# Mutating a nanobody against glycine cleavage system protein H

The target is glycine cleavage system protein H from Bombilactobacillus: MADKTEEQYFWQEKLDNQHIRLGLNSAGQDEVGEVSFVDFPDDLKEVQAGDPIVSVEGAKSVTELESPIAGHVAKVNVDLLDHPEKINNDNHNDNWVIELY

The starting nanobody, numbered sequentially along its chain: QVQLQESGGGLVQAGGSLRLSCAASGSSGGFKSMGWYRQAPGKQREFVAISYQGQEYYAGSVKGRFTISRDNAKNTVYLQMNSLEPEDTAVYYCNVRQERERYWGQGTQVTVSA

In silico complex, binder last:
């Protein structure tokens, strides 16, 4: 069941610099619901598929979402720290979570 | 109970430098996030720089000119501002984040004259 997170919950987008951005697709957004708090795991430098890459908090629960792919972490979307609700909008420039290479 | 004490603002000519400091107290642990925001007259507060989990992030408008750093032993975050431009004129606010809480400083004025 954990092996299905990559296709079920995340869009992936290759950038001009060949980095891959990940964000929640509509199924992932439905899974987490309304989000009031976003945080990222400590020491995100390199991830494997299945590793946690973002924590989201809704009304009463915290959900840890796992990477669908392996990669080196270039950066995370720190704008979500100020504006966690953006994780649920439709704009990939706003709702992305992590950038890998 | 977190208290923030900002310093380092002032008046400087274009091309000059300033270093802002913000000391945080009232917590025994470190802060996951320490950073700087600014608000120019008539504009909304905007992100400048953040030190988050050992990495530094910058707004595009300041990248290459500003450097954020922190001293975790003193719970102090710094903003070195080089090559200042009149457009950098704003009140600069320190912000720290601990768990689910955000704390703001009172702001320090930075004025860059042509």
């Amino acid at each position: 069941m954990a092996d299905k997170t990559e296709e079920q919950y995340f869009w992936q987008e290759k950038l001009d610099n060949q980095h891959i951005r990940l964000g929640l697709n509509s199924a992932g957004q439905d899974e987490v619901g309304e989000v009031s708090f976003v945080d990222f795991p400590d020491d995100l430098k390199e991830v494997q598929a299945g590793d946690p890459i973002v924590s989201v908090e809704g009304a009463k629960s915290v959900t840890e979402l796992e990477s669908p792919i392996a990669g080196h972490v270039a950066k995370v979307n720190v704008d979500l720290l100020d504006h966690p609700e953006k994780i649920n909008n439709d704009n990939h420039n706003d709702n992305w979570v992590i950038e890998l290479y | 109970q977190v208290q923030l004490q900002e310093s380092g603002g002032g008046l400087v000519q274009a091309g000059g430098s300033l270093r802002l400091s913000c000391a945080a107290s009232g917590s025994s642990g470190g802060f996951k996030s320490m950073g700087w925001y600014r608000q120019a007259p008539g504009k909304q507060r905007e992100f400048v720089a953040i030190s988050y989990q050992g990495q530094e992030y910058y707004a595009g408008s300041v990248k290459g000119r500003f450097t954020i750093s922190r001293d975790n032993a003193k719970n102090t975050v710094y903003l070195q501002m080089n090559s200042l431009e009149p457009e950098d004129t704003a009140v600069y606010y320190c912000n720290v984040r601990q768990e689910r809480e955000r704390y703001w400083g009172q702001g320090t004025q930075v004025t860059v004259s042509a």

Every structure and every effect on binding here is a computational prediction, not a measurement.

## Step 1: Methionine in place of Lys32, arginine in place of Tyr57

Methionine at nanobody position 32 and arginine at 57 are together predicted to diminish binding sharply, leaving no reliable pose. Lys32, in CDR1, forms salt bridges with the target's Asp39 and Asp42 and a hydrogen bond to its Phe40 backbone, none of which a methionine side chain can replace. Arginine puts a positive charge where CDR2's Tyr57 rests against the target's Lys75 and Val78. Either could be responsible.

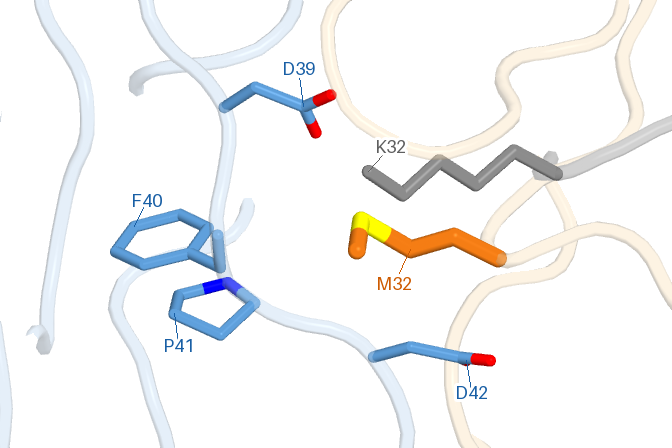
Methionine in place of Lys32 near the target's Asp39, Phe40 and Asp42, with the old side chain gray, the new one orange and target residues blue. Throughout, dashed lines are the polar contacts of just the one model drawn; the discussion ignores those that don't recur across predictions.

## Step 2: Asparagine in place of Lys32, methionine in place of Tyr52

With asparagine at 32 and methionine at 52, the predicted effect is negative and the pose uncertain. Asparagine lacks lysine's charge and reach. Tyr52, in CDR2, hydrogen-bonds to the target's Asp39 and Phe40 backbone while packing against its Phe40, Val76 and Leu81. Methionine could offer only the packing.

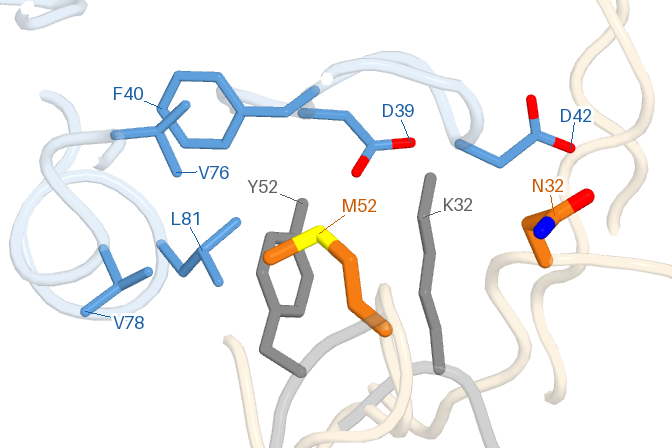
Methionine in place of Tyr52 and asparagine in place of Lys32, with the target's Asp39, Phe40, Asp42 and Leu81.

## Step 3: Threonine in place of Gly30, alanine in place of Ser33

Threonine at 30 and alanine at 33 are predicted to boost binding, and this variant becomes the incumbent, the design to beat. Neither CDR1 position touches the target consistently before or after, so contacts don't explain the gain. The pair may help shape the loop carrying Lys32.

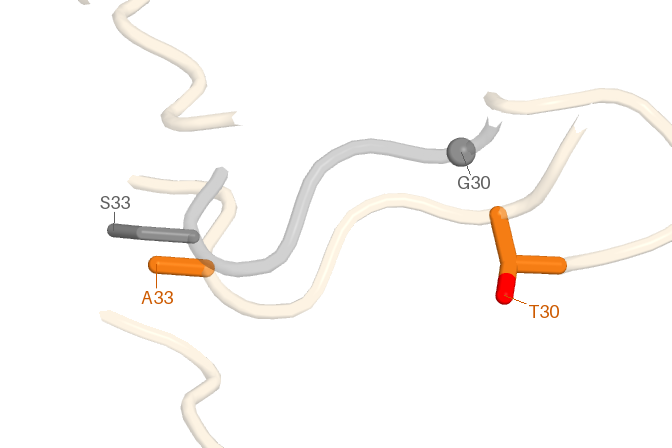
Threonine in place of Gly30 and alanine in place of Ser33, with no target residue close enough to draw.

## Step 4: Valine in place of Tyr52, histidine in place of Arg100

The nanobody with valine at 52 and histidine at 100 is predicted to bind far more weakly, and its placement is unreliable. Valine has neither the hydroxyl nor the reach of Tyr52, which in the incumbent also touches the target's Val78. In CDR3, Arg100 lies against the target's Phe37 and pairs with its Glu57, a salt bridge that the shorter, mostly neutral histidine is unlikely to keep.

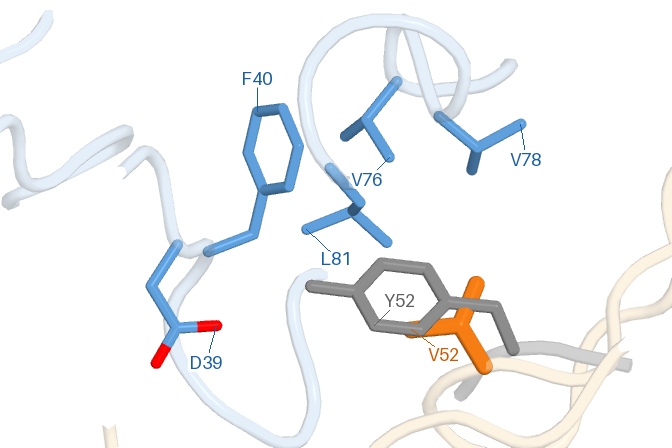
Valine in place of Tyr52, with the target's Asp39, Phe40, Val76, Val78 and Leu81.

## Step 5: Phenylalanine in place of Tyr52, isoleucine in place of Glu56

Phenylalanine at 52 plus isoleucine at 56 has a strongly negative predicted effect, with no trustworthy pose. Phenylalanine keeps the ring but drops the hydroxyl, suggesting that the hydrogen bonds to the target's Asp39 and Phe40 matter. The nanobody's Glu56 has no steady target contact, though replacing it could still disturb CDR2.

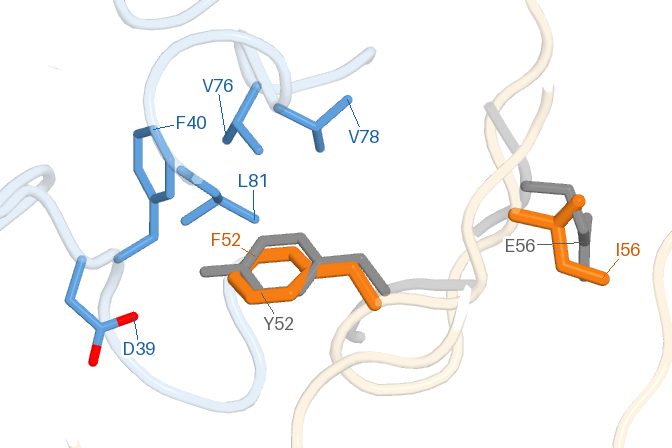
Phenylalanine in place of Tyr52 and isoleucine in place of Glu56, with the target's Asp39, Phe40 and Leu81.

## Step 6: Valine in place of Arg97, aspartate in place of Arg100

Putting valine at 97 and aspartate at 100 is predicted to diminish binding greatly, and no dependable complex emerges. CDR3's Arg97 lies along the target's Leu81 and hydrogen-bonds to its backbone, which valine's side chain cannot do. Aspartate at 100 would face the target's Glu57 with a like charge. Both plausibly suit this acidic surface poorly.

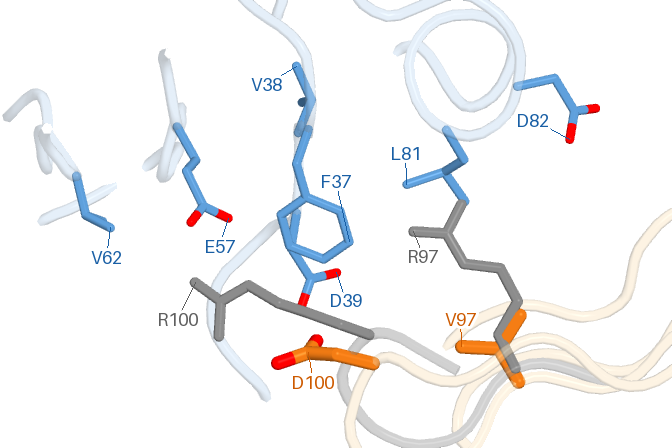
Valine in place of Arg97 and aspartate in place of Arg100, laid onto the earlier design's pose near the target's Phe37, Glu57, Leu81 and Asp82.

## Step 7: Arginine in place of Lys32, isoleucine in place of Tyr57

With arginine at 32 and isoleucine at 57, the nanobody is predicted to bind much more weakly and cannot be placed with confidence. Arginine keeps the charge, but its broad tip may fit poorly between the target's Asp39 and Asp42. Branched isoleucine may also be a poor substitute for the flat ring against the target's Val78. The two effects can't be separated.

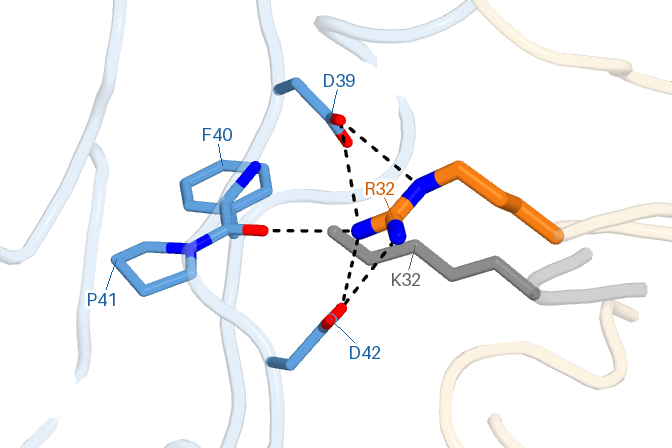
Arginine in place of Lys32, with the target's Asp39, Phe40, Pro41 and Asp42.

## Step 8: Glutamine in place of Arg102

Glutamine at CDR3 position 102 is predicted to boost binding, and it joins the incumbent. Arg102's salt bridge to the target's Asp82 disappears, and glutamine makes no lasting contact. The nanobody's Arg45 and Arg97 both pair with Asp82 instead, while its framework Tyr37 loses a hydrogen bond there. Removing one arginine may free better placed ones to serve the same carboxylate.

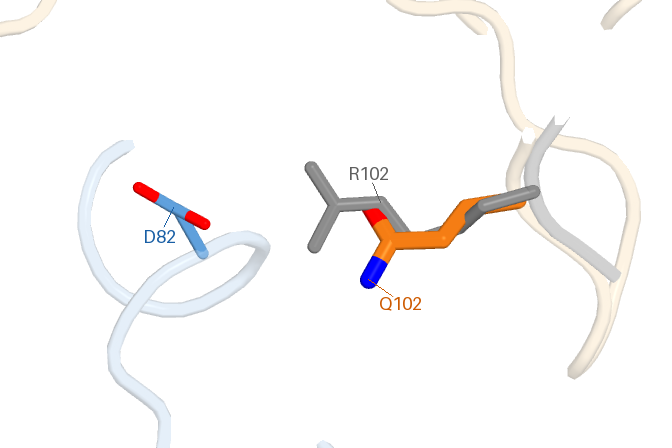
Glutamine in place of Arg102, with the target's Asp82.

## Step 9: Methionine in place of Tyr52

For methionine alone at 52, the predicted effect is strongly negative. Tyrosine's hydrogen bonds are gone, and its packing against the target's Phe40, Val76, Val78 and Leu81 shrinks to Leu81 alone. The nanobody's Gln53 also loses its bond to the Phe40 backbone, and its Arg97 the salt bridge to Asp82. Tyr52 appears to anchor the interface around it.

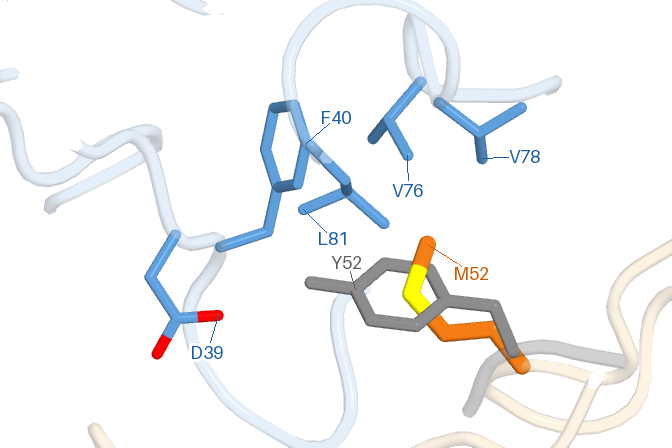
Methionine in place of Tyr52, with the target's Asp39, Phe40, Val76, Val78 and Leu81.

## Step 10: Phenylalanine in place of Ile50, glutamate in place of Tyr57

Phenylalanine at 50 with glutamate at 57 is predicted to diminish binding. In CDR2, Ile50 touches the target's Val78, whereas phenylalanine meets its Leu81. Glutamate keeps only Val78 of tyrosine's target partners, although the nanobody's Gln55 picks up Lys75 and the Val76 backbone. Its Tyr37 regains the target's Asp82, but Arg45, Gln53 and Arg97 each lose a contact.

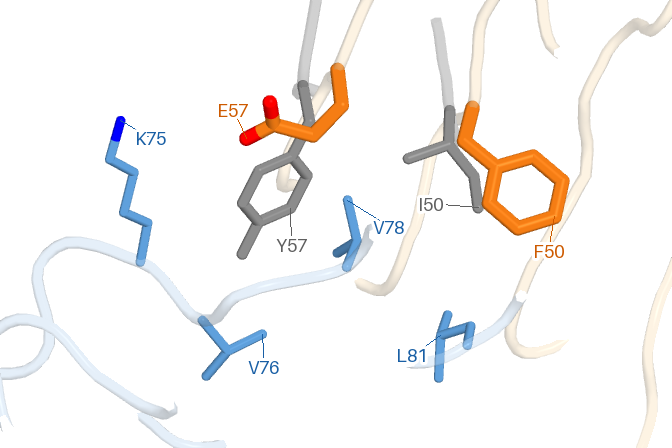
Glutamate in place of Tyr57 and phenylalanine in place of Ile50, with the target's Lys75, Val76, Val78 and Leu81.

## Step 11: Phenylalanine in place of Ile50

With only the phenylalanine at 50, the nanobody is predicted to bind far more weakly. The ring again trades the target's Val78 for Leu81, which the nanobody's Arg97 stops packing against, and Tyr37 replaces Arg45 at the target's Asp82. The larger side chain probably crowds this patch. It could account for the previous loss, which glutamate at 57 may even have softened.

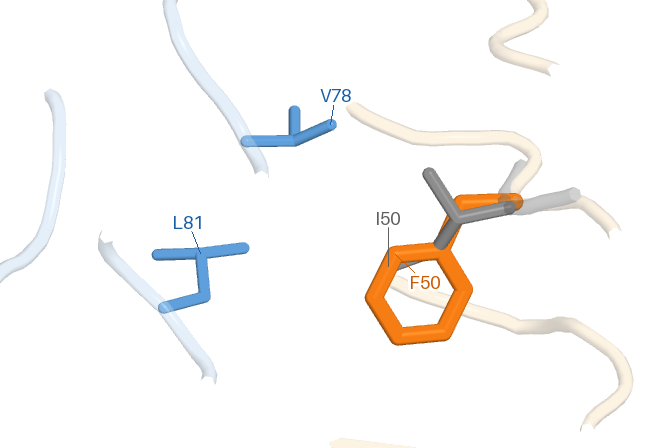
Phenylalanine in place of Ile50, with the target's Val78 and Leu81.

## Step 12: Threonine in place of Ser28, glycine in place of Glu99

Threonine at 28 and glycine at 99 have a positive predicted effect, and both carry forward. CDR1 position 28 stays clear of the target, and CDR3 position 99 only grazes its Phe37 either way. The nanobody's Tyr37 takes over from Arg45 at the target's Asp82, and Arg97 loses its Leu81 packing. Those shifts also accompanied the previous loss, so contacts explain little. Shedding a negative charge near an acidic target may help, as may a more flexible CDR3.

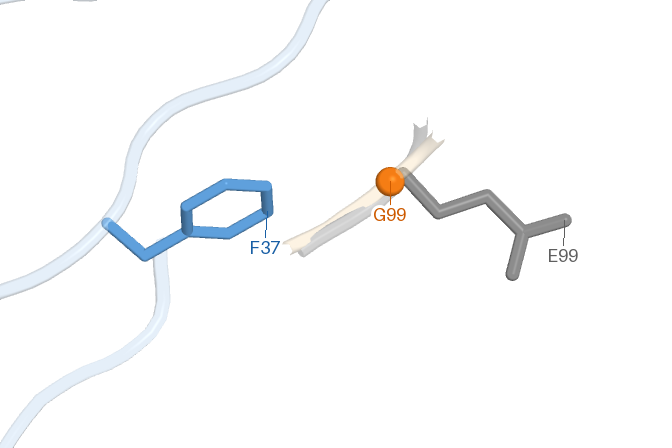
Glycine in place of Glu99, with the target's Phe37.

## Step 13: Serine in place of Gln55, phenylalanine in place of Tyr57

Serine at 55 and phenylalanine at 57 are predicted to diminish binding markedly. In this incumbent, Tyr57 hydrogen-bonds to the target's Val76 backbone. Phenylalanine keeps the packing on Lys75 and Val78 but loses that bond, and serine gives up Gln55's light touch on target residues 73 to 75. The nanobody's Arg45 and Arg97 regain contacts as Tyr37 loses one, apparently without compensating.

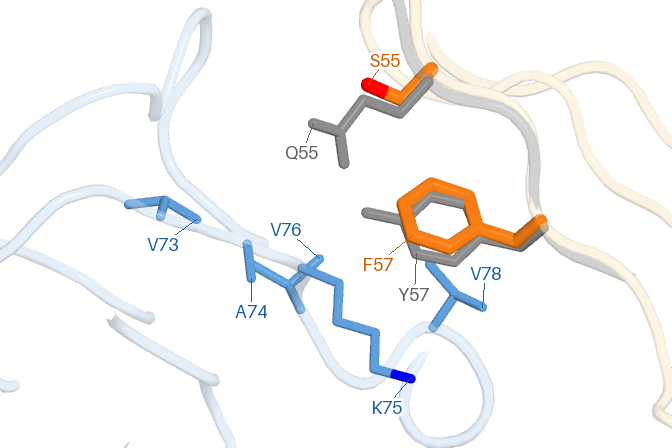
Phenylalanine in place of Tyr57 and serine in place of Gln55, with the target's Val73, Ala74, Lys75, Val76 and Val78.

## Step 14: Phenylalanine in place of Gly29, leucine in place of Tyr57

Phenylalanine at 29 with leucine at 57 leaves predicted binding about unchanged, so the incumbent stays. CDR1 position 29 makes no steady contact. Leucine sits against the target's Val78 and Asp79, while the nanobody's Gln55 takes over Lys75 and the Val76 backbone bond. That handover may offset both the missing tyrosine and Gln53's lost bond to the target's Phe40.

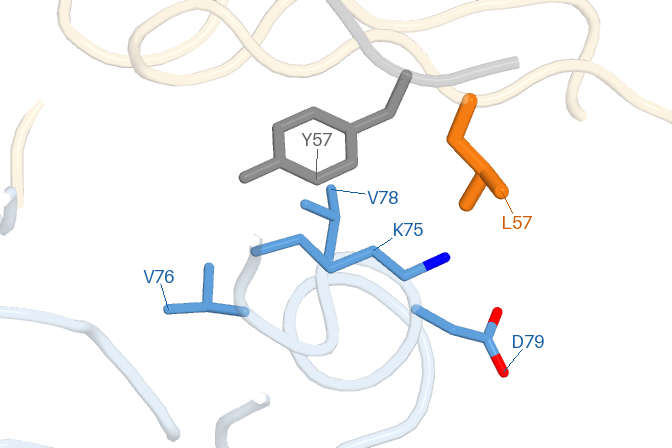
Leucine in place of Tyr57, with the target's Lys75, Val76, Val78 and Asp79.

## Step 15: Arginine in place of Tyr52, serine in place of Gly99

The predicted effect of arginine at 52 and serine at 99 is heavily negative, with no credible pose. Arginine might pair with the target's Asp39, but it would put a charge among Phe40, Val76, Val78 and Leu81. That is the likelier cause, since Gly99 only brushes the target, though serine isn't tested separately.

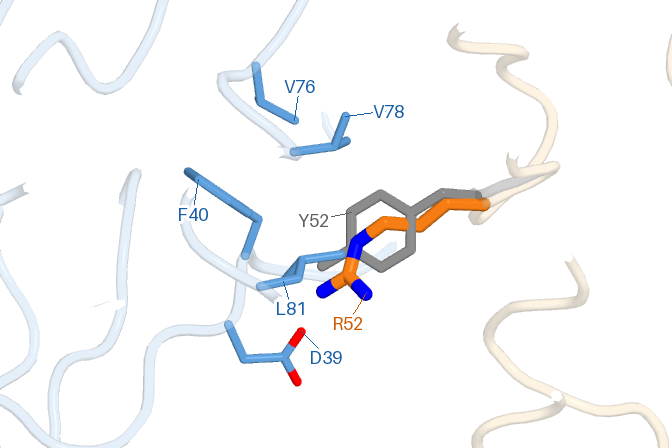
Arginine in place of Tyr52, laid onto the earlier design's pose near the target's Asp39, Phe40, Val76, Val78 and Leu81.

## Step 16: Leucine in place of Tyr57, alanine in place of Arg100

Combining leucine at 57 with alanine at 100 is predicted to diminish binding. Leucine and Gln55 rearrange as in step 14, and Gln53 switches from the target's Phe40 backbone to that of Asp43. Alanine still touches the target's Phe37 but loses arginine's salt bridge to Glu57 and hydrogen bond to Ser36. Since leucine was tolerated earlier, those polar losses are the probable cause.

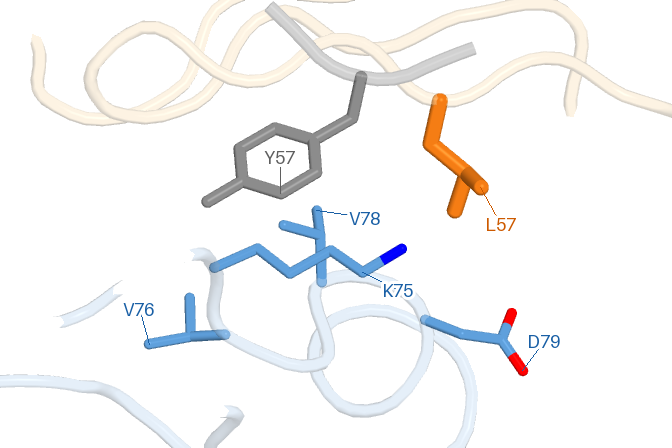
Leucine in place of Tyr57, shown with the target's Lys75, Val76, Val78 and Asp79.

## Step 17: Phenylalanine in place of Tyr57

The nanobody with just phenylalanine at 57 is predicted to bind more weakly. The ring keeps the target's Val78 but loses Lys75 and the Val76 backbone bond. Unlike with leucine, the nanobody's Gln55 doesn't fill in, which may explain the difference. The larger drop in step 13 suggests that Gln55 contributes too.

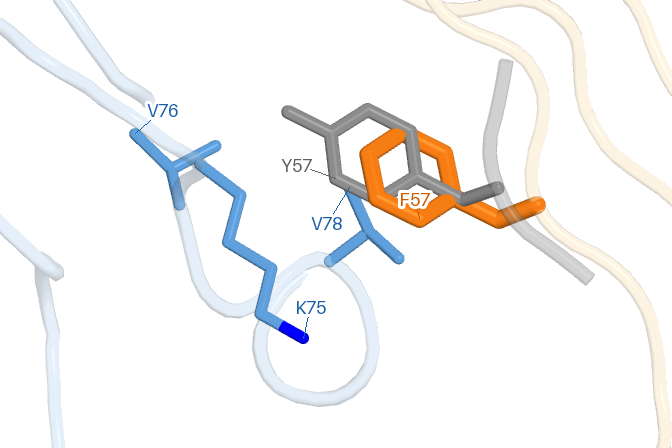
Phenylalanine in place of Tyr57, with the target's Lys75, Val76 and Val78.

## Step 18: Phenylalanine in place of Gly29

Phenylalanine alone at 29 has an essentially neutral predicted effect and is not kept. It makes no steady target contact, and the only gain is the nanobody's Arg97 packing on the target's Leu81. This suggests that leucine at 57 was also roughly neutral in step 14.

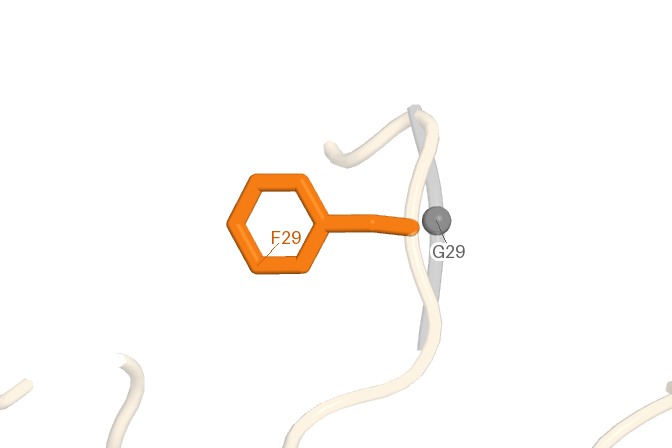
Phenylalanine in place of Gly29, with no target residue near enough to draw.

## The resulting design

The best design is the incumbent from step 12, with threonines at 28 and 30, alanine at 33, glycine at 99 and glutamine at 102. It is predicted to bind far more tightly than the start, with moderate confidence in the modelled interface.

Its sequence is: QVQLQESGGGLVQAGGSLRLSCAASGSTGTFKAMGWYRQAPGKQREFVAISYQGQEYYAGSVKGRFTISRDNAKNTVYLQMNSLEPEDTAVYYCNVRQGREQYWGQGTQVTVSA

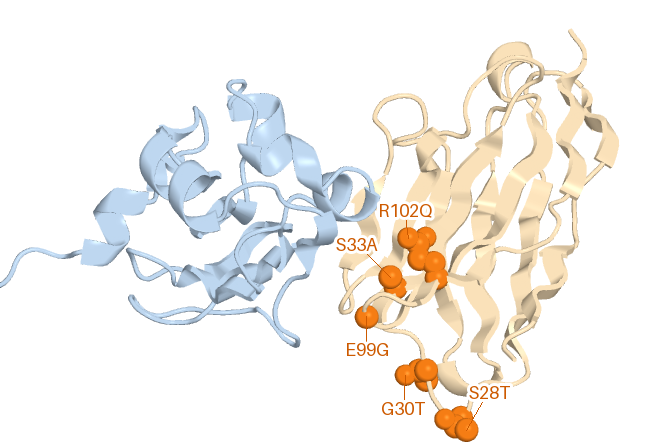
The whole final complex, with the target pale blue, the nanobody pale orange and side chains that differ from the start as orange spheres.

## What this target wants from a binder

The predictions favor tyrosine at nanobody position 52, with its ring on the target's Phe40, Val76, Val78 and Leu81 and its hydroxyl at Asp39 and the Phe40 backbone. Beside it, they prefer compact isoleucine at 50 over phenylalanine. At 57 they favor tyrosine bonding to the target's Val76 backbone, although leucine is tolerated with the nanobody's Gln55 supplying that bond.

Around this core, they favor positive side chains matched to target acids: Lys32 for Asp39 and Asp42, Arg97 for Asp82, and Arg100 for Glu57, though these were only ever replaced alongside other mutations. The nanobody's Gln53 and Tyr37 add hydrogen bonds to the target's Phe40 backbone and Asp82, respectively.

The predictions argue against replacing Tyr52, putting phenylalanine at 50 or 57, or adding back an arginine at 102 to compete for the target's Asp82. They favor keeping the core intact and adjusting nearby loop positions, since every retained mutation leaves a residue with little or no target contact.